The target is a bacterial protein of the dimethylsulfoniopropionate lyase family, and the binder is a 119-residue nanobody.

Target sequence: MKKDIKYSVEVKDGYAFKGVGGLVIRTIHPEVNGSDQLGMGVVYMYPGEELPPHSHFNEEAYFILSGEGYMTVDDEEIELKKNLSVYMPAESVHYTKNTGNEPLIFICALSPAPIAK

Starting nanobody: QVKLQESGGGLVQPGGSLRLSCASSVPLSDFFAVGWYRQAPGKQRELVAGITIKGFIRYADSVKGRFTISRDDAKNTVFLQMNSLTTEDTAVYYCNASNTYDFYTERYWGQGTQVTVSS

Backbone model:
């Protein structure tokens, strides 16, 4: 029996914080909506912001809502555009940069959910 | 200061078994995930097995069914039982502990222990 699950969360009611690569609004997470393993949120990367290359135990996916950007996932170079999905297997080395003049906005999902901070 | 110390490596014949241990200087509950990575000569380091504080376990496809990760929080130790070893398992095996945040991951590495599978 799960404790206090919220089955839906609007972005305005998510947990917002400023990360190294932009603004994160966490909506699906054990500490936000009561999920078990799944993490999901919306990320706003402003022009010139980037996420340095990194890797982690979690597998991850992005879905691009708007803006322009560039990613690498291991050796694969990817031009980011609206409606593109990107998959990062566990331990893949990935890098993301906003290459446009508007916010790069995307859904970010991880399994398992990352540490709340 | 986090310190991880591996032990249990060595020389083994194909089909044999080894059990690796990694002792942590801090409680394992301080970490999101702990696990084992390996690096063979001329190859990149790869995940072998990991286990989170909540018990989620991931194995590399190449070791599923042959390797088992476990943790003993009372002893601050993570283990890797390796069975049915082949020469392709020859590598330096590294203990790793990590804390994954939204945009970055903190990682702590041991110095590694050599596993050599040779007839």
């Amino acid at each position: 029996m799960k404790k206090d699950i919220k089955y839906s969360v609007e972005v305005k009611d998510g947990y917002a914080f400023k990360g190294v690569g932009g603004l994160v609004i966490r909506t699906i997470h054990p500490e936000v909506n009561g999920s078990d393993q799944l993490g999901m949120g919306v990320v706003y990367m402003y022009p010139g912001e980037e996420l340095p290359p990194h890797s982690h135990f979690n597998e991850e996916a992005y879905f691009i809502l708007s803006g322009e950007g560039y990613m690498t996932v291991d050796d694969e170079e990817i031009e980011l555009k609206k409606n593109l999905s990107v998959y990062m297997p566990a331990e893949s080395v990935h890098y993301t940069k906003n290459t446009g003049n508007e916010p790069l906005i995307f859904i970010c999902a991880l399994s398992p959910a990352p540490i709340a901070k | 200061q986090v310190k991880l110390q591996e032990s249990g490596g060595g020389l083994v014949q194909p089909g044999g078994s080894l059990r690796l241990s990694c002792a942590s200087s801090v409680p394992l509950s301080d970490f999101f995930a702990v696990g084992w990575y390996r690096q063979a000569p001329g190859k990149q380091r790869e995940l072998v097995a990991g286990i989170t504080i909540k018990g989620f376990i991931r194995y590399a496809d190449s070791v599923k069914g042959r390797f088992t990760i476990s943790r003993d929080d009372a002893k601050n130790t993570v283990f890797l039982q390796m069975n049915s070893l082949t020469t392709e398992d020859t590598a330096v095996y590294y203990c790793n502990a990590s804390n994954t945040y939204d945009f970055y991951t903190e990682r702590y590495w041991g110095q590694g222990t050599q596993v050599t599978v040779s007839s």

The site consists mostly of loops, including target residues S55 to N58, A90, E91 and P112 to I115, with F17, R26 and L51 contributed by strands. Numbering runs sequentially along each chain and follows no antibody scheme. Every structure and outcome here is a computed prediction, and nothing has been measured. Each variant is made from and compared with the reference, the best design so far.

## Variant 1

Would the nanobody bind better or worse after G50->Q?

Far worse, the prediction says. In the reference, CDR2 residue G50 only grazes target F57, and with glutamine there is no reliable bound arrangement. Glycine has no side chain, so glutamine may crowd the target's ring.

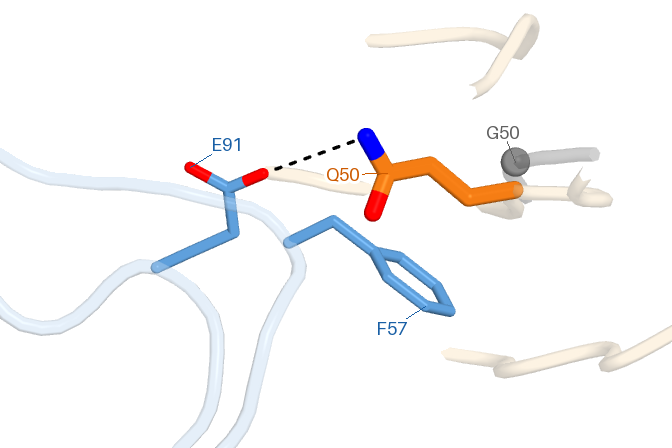
G50->Q near target F57 and E91, with the old side chain gray, the new one orange and target residues blue. The close-ups each come from a single predicted structure, whose polar contacts are dashed; the description keeps to bonds found in a majority of the models.

## Variant 2

Would Y101->V leave the nanobody binding any differently from the reference?

Yes, it is predicted to bind more weakly. Y101 in CDR3 rests against target I115 and K117, while the valine variant cannot be placed with confidence. A short, branched side chain may not reach the surface that the ring covers.

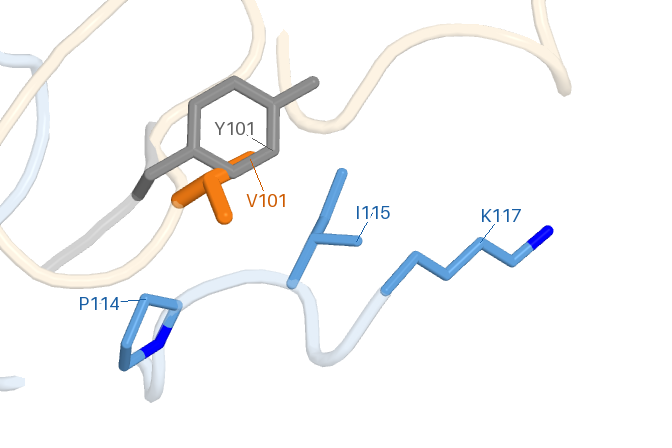
Y101->V beside target P114, I115 and K117.

## Variant 3

Is the F103->T + Y104->Q variant a stronger or weaker binder than the reference?

Neither: it is modelled as about on par, and the reference stays. In CDR3, F103 lies against target G19, V20, G22, V24, V43 and L51, of which threonine keeps V20 and L51. Binder position 104 only brushes target K117 either way. The broad contact of the F103 ring therefore seems dispensable.

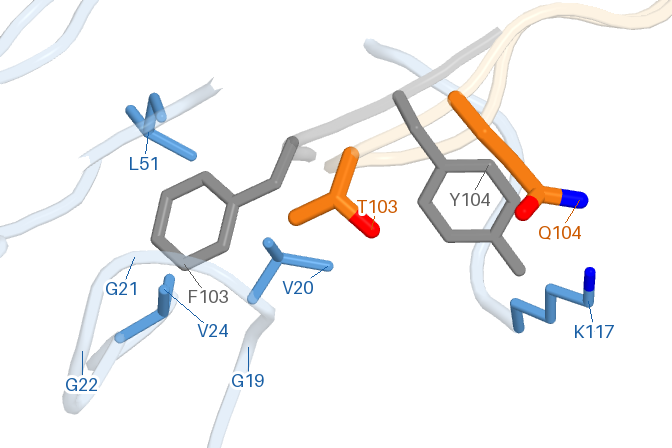
F103->T + Y104->Q with target G19 to G22, V24, L51 and K117.

## Variant 4

If we swap in R58->Y + D102->N, does the nanobody hold onto the target any differently?

Yes, its predicted hold is far weaker, with no dependable pose. In the reference, R58 in CDR2 lies against target F57 and A90, while D102 in CDR3 touches target F17 and forms a salt bridge with R26. Both mutations remove a charge, and their effects cannot be separated.

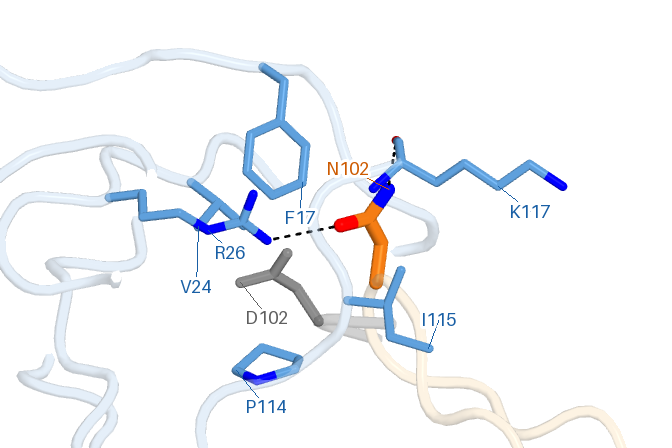
D102->N with target residues including F17, V24 and R26.

## Variant 5

What is the expected binding outcome of R58->M + R107->N?

Probably much diminished binding, with no convincing complex. Binder R58 contacts target F57 and A90, and R107 in CDR3 hydrogen-bonds to target S55 and pairs with the charge of E91. Asparagine is neutral and probably too short to replace R107, although the methionine could also be responsible.

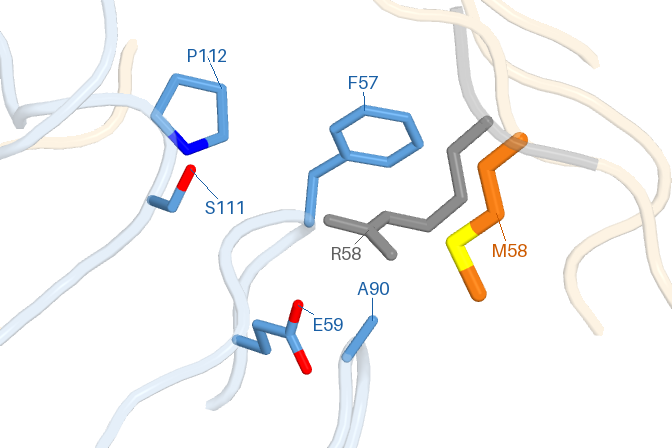
R58->M among target F57, E59, A90, S111 and P112.

## Variant 6

How would you describe the impact of R58->Y + D102->I on binding?

Strongly negative, according to the prediction, and the new contacts are uncertain. Isoleucine cannot reproduce the salt bridge from binder D102 to target R26, and a rigid tyrosine may fit poorly against target F57 and A90. Every variant replacing binder R58 so far fares badly, which suggests that it matters, though none changes it alone.

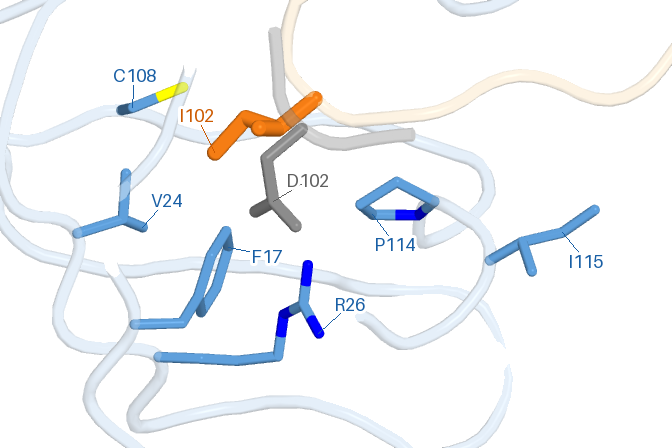
D102->I with target residues including F17, V24 and R26.

## Variant 7

Would the nanobody bind better or worse after F56->K + F103->W + T105->S?

Worse, as modelled, and without a trustworthy pose. In the reference, CDR2 residue F56 sits against target F57 and P112, while in CDR3 F103 covers the patch around target V20 and T105 meets target H56. Lysine brings charge to a nonpolar contact, tryptophan adds bulk and serine drops a methyl group. Any of these could contribute.

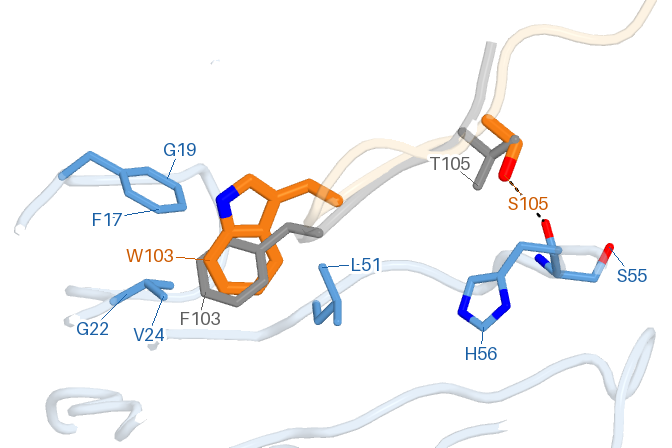
F103->W + T105->S with target residues including V24, L51, S55 and H56.

## Variant 8

Would G50->T + N99->I + Y101->K leave the nanobody binding any differently from the reference?

Yes, its computed binding is far weaker, with no settled placement. In the reference, N99 and Y101 in CDR3 both contact target I115, and binder G50 lies close to target F57. Crowding that ring and losing the tyrosine would fit variants 1 and 2, but the isoleucine's role is unknown.

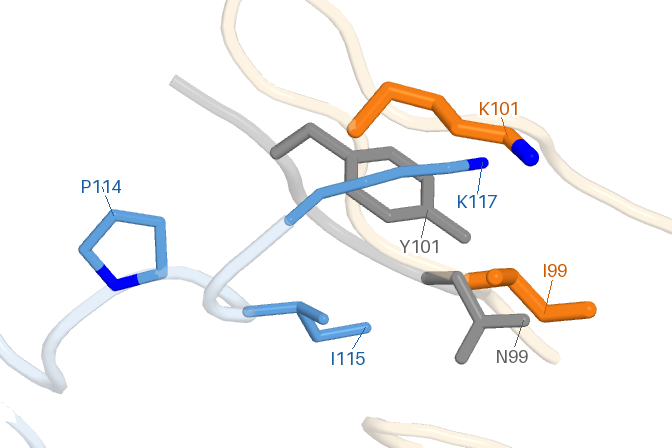
Y101->K + N99->I, laid onto the reference pose, near target P114, I115 and K117.

## Variant 9

Is the F32->Y + K54->R variant a stronger or weaker binder than the reference?

Stronger, by prediction, and it becomes the reference. F32 in CDR1 contacts target N58, P112 and I115. Tyrosine, with its added hydroxyl, lies along A113 to I115 and hydrogen-bonds to N58 and the A113 backbone.

In CDR2, K54 hardly reaches target P30 and D36, whereas arginine rests on P30, forms a salt bridge with E31 and bonds through its backbone to Q37. Either gain may outweigh the contacts lost from binder A33 to target F57 and from binder T100 to target N58.

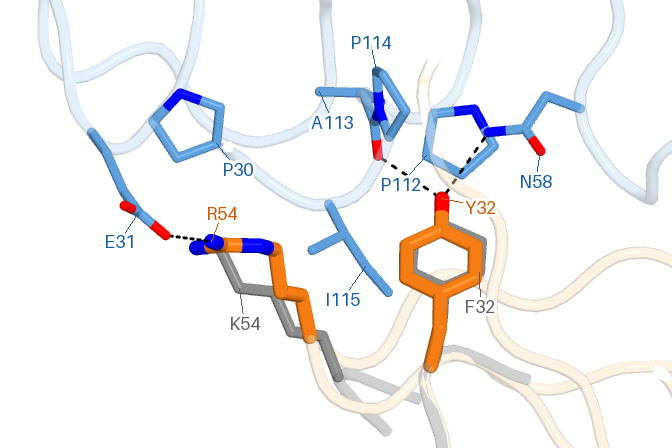
F32->Y + K54->R with target P30, E31, N58 and P112 to I115.

## Variant 10

If we swap in A33->V + F103->Y, does the nanobody hold onto the target any differently?

Yes, it is predicted to hold on better, and both mutations are kept. A33 in CDR1 has no stable contact, while valine reaches target F57, plausibly filling a nonpolar gap. Binder Y103 retains target V20 but trades G19, V24 and L51 for P52.

Nearby, binder D102 gives up its salt bridge to target R26 and engages G19 and V20, and binder T100 and Y101 lose contacts with target I115. Neither mutation can be credited alone.

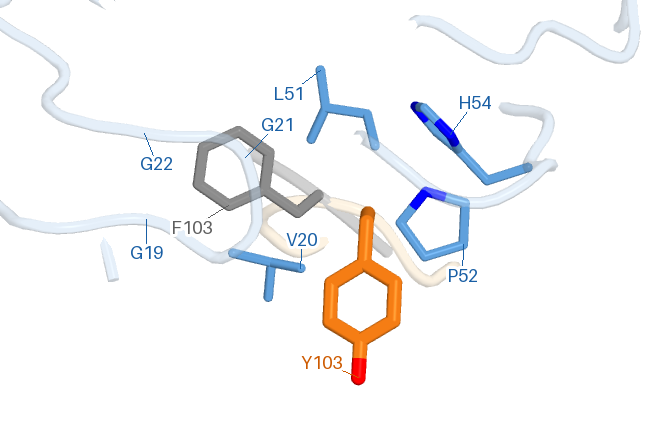
F103->Y with target G19 to G22, L51, P52 and H54.

## Variant 11

What is the expected binding outcome of D102->T?

Probably improved binding, and the mutation is carried forward. Aspartate contacts target G19 and V20, whereas threonine rests on F17 and hydrogen-bonds to R26. Its methyl and hydroxyl groups seem suited to a ring beside a charged group. Binder T100 also regains hydrogen bonds to target N58 and the I115 backbone, and binder Y32 again packs against target A113.

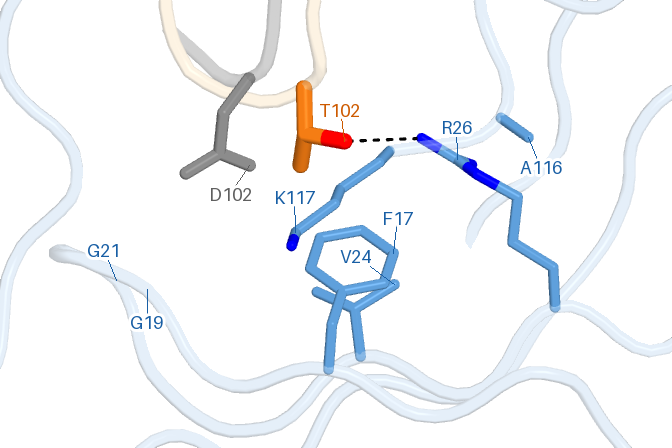
D102->T with target residues including F17, G19 and R26.

## Variant 12

How would you describe the impact of V33->Y + G50->V + N99->Q on binding?

Most likely very negative, as the prediction yields no reliable complex. Binder V33 and G50 both border target F57, and binder N99 touches target I115. All three side chains grow, so overcrowding, especially around F57, is a plausible cause.

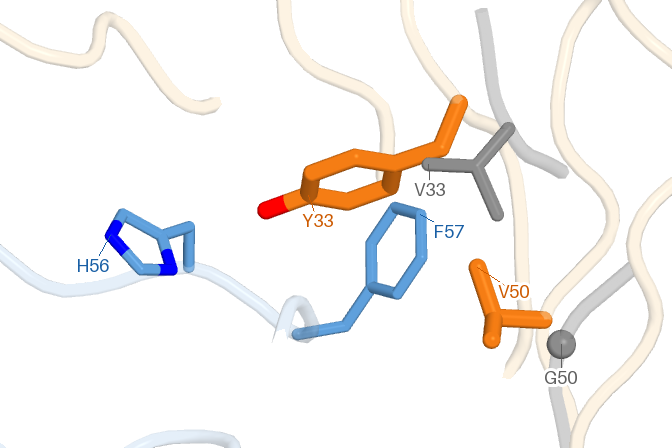
V33->Y + G50->V beside target H56 and F57.

## Variant 13

Would the nanobody bind better or worse after R54->K + T102->D?

Far worse, in the prediction. Lysine only skims target P30 and Q37, which arginine engages, and aspartate keeps target F17 but lacks the hydrogen bond to R26. Binder Y32 also loses packing against target A113 and P114, and binder T100 its bond to target N58. Variant 11 suggests that the aspartate accounts for some of the decline.

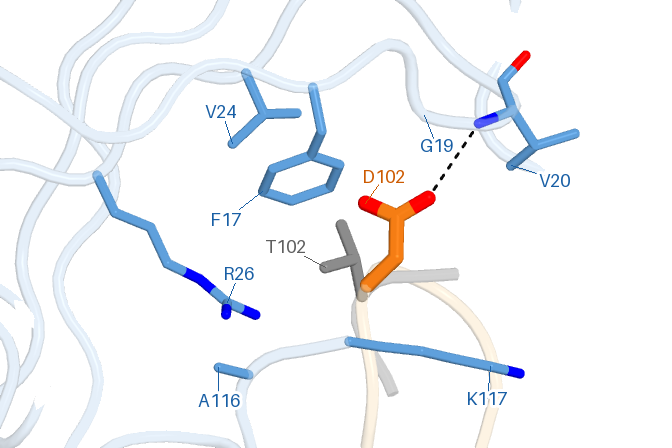
T102->D with target residues including F17, V20 and R26.

## Variant 14

Would R54->G + T102->D leave the nanobody binding any differently from the reference?

Yes, it is expected to bind far more weakly. Glycine loses target P30 and the bond to Q37, and binder Y32 gains target P112 but loses P114 and its bond to N58. Aspartate keeps target F17 and forms a salt bridge with R26, so an attractive charge pair is apparently not enough to compensate.

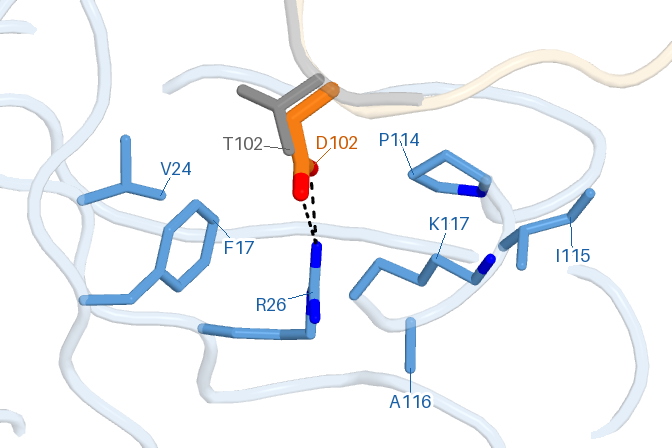
T102->D with target F17, V24, R26 and P114 to K117.

## Variant 15

Is the S29->T + S98->A + T100->H variant a stronger or weaker binder than the reference?

Stronger, as computed, and it becomes the reference. Binder positions 29 in CDR1 and 98 in CDR3 make no lasting target contact before or after. T100 touches target H56 and P114 and bonds to N58 and I115, while histidine lies against H56 and F57 and bonds to the F57 backbone.

A ring may suit these aromatic neighbours, though the other mutations could help by shaping the loops. The gain comes despite losses elsewhere, including the salt bridge from binder R107 to target E91.

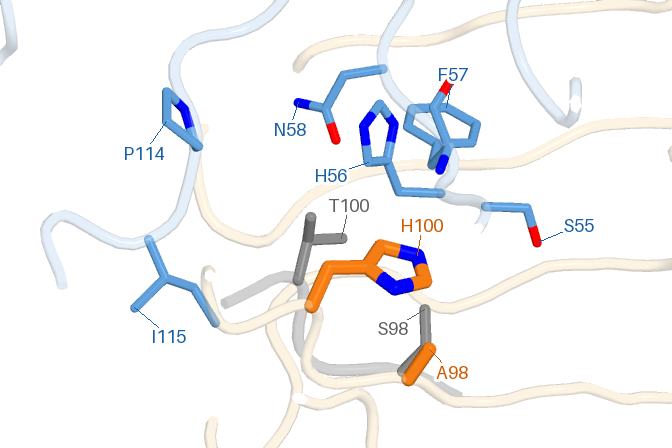
T100->H + S98->A with target S55 to N58, P114 and I115.

## Variant 16

If we swap in F56->L, does the nanobody hold onto the target any differently?

Yes, its modelled grip is far weaker. Leucine in CDR2 touches the same target residues as phenylalanine: Q37, F57 and P112. However, binder H100 loses its packing and hydrogen bond with target F57, and binder R107 loses its bond to the target S55 backbone. The larger, flat ring may position the partners so that these contacts can form.

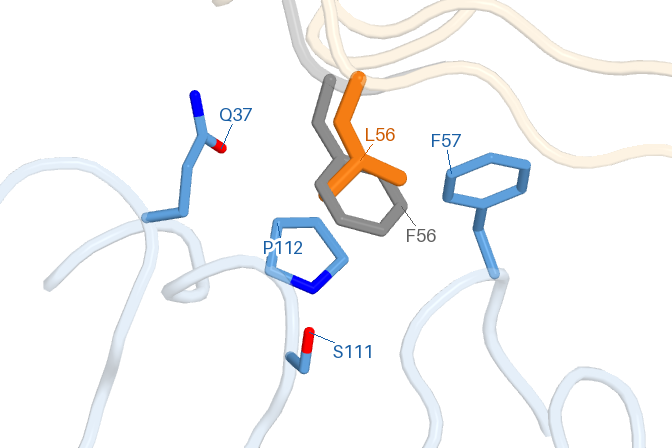
F56->L with target Q37, F57, S111 and P112.

## What this target wants

The best design is variant 15, predicted to bind far better than the start. It carries S29->T + F32->Y + A33->V + K54->R + S98->A + T100->H + D102->T + F103->Y.

Final nanobody: QVKLQESGGGLVQPGGSLRLSCASSVPLTDFYVVGWYRQAPGKQRELVAGITIRGFIRYADSVKGRFTISRDDAKNTVFLQMNSLTTEDTAVYYCNAANHYTYYTERYWGQGTQVTVSS

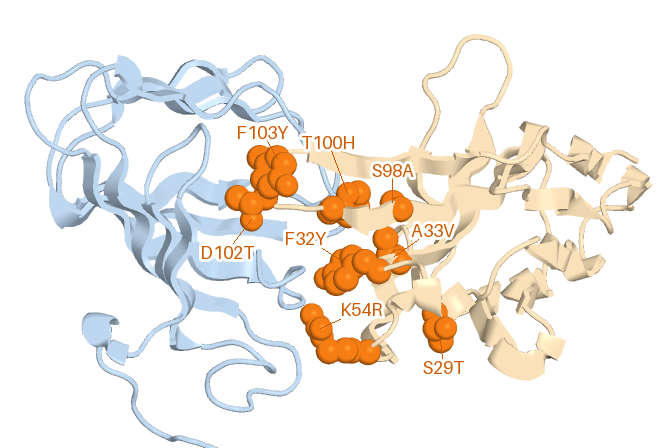
The final complex, with the target pale blue, the binder pale orange and side chains that differ from the start as orange spheres.

The predictions favor a close fit around target F57, supplied by binder V33, L47, T52, F56, R58 and H100, with glycine at 50 apparently leaving room. They also favor binder tyrosines at 32 and 101 against target I115. Polar contacts complete the interface: binder T102 meets target R26, binder R107 meets target S55, and framework Y37 meets target E91.

Single mutations give the firmest support, favoring glycine at binder position 50, aromatic rings at 56 and 101, and threonine over aspartate at 102. The cases for Y32, V33, H100 and the arginines at 54, 58 and 107 rest on combined mutations, while position 103 appears tolerant.

The predictions argue against adding bulk at binder position 50, swapping the rings at 56 or 101 for smaller aliphatic groups, and probably replacing those arginines. They also warn against choosing a side chain merely because it can form a salt bridge.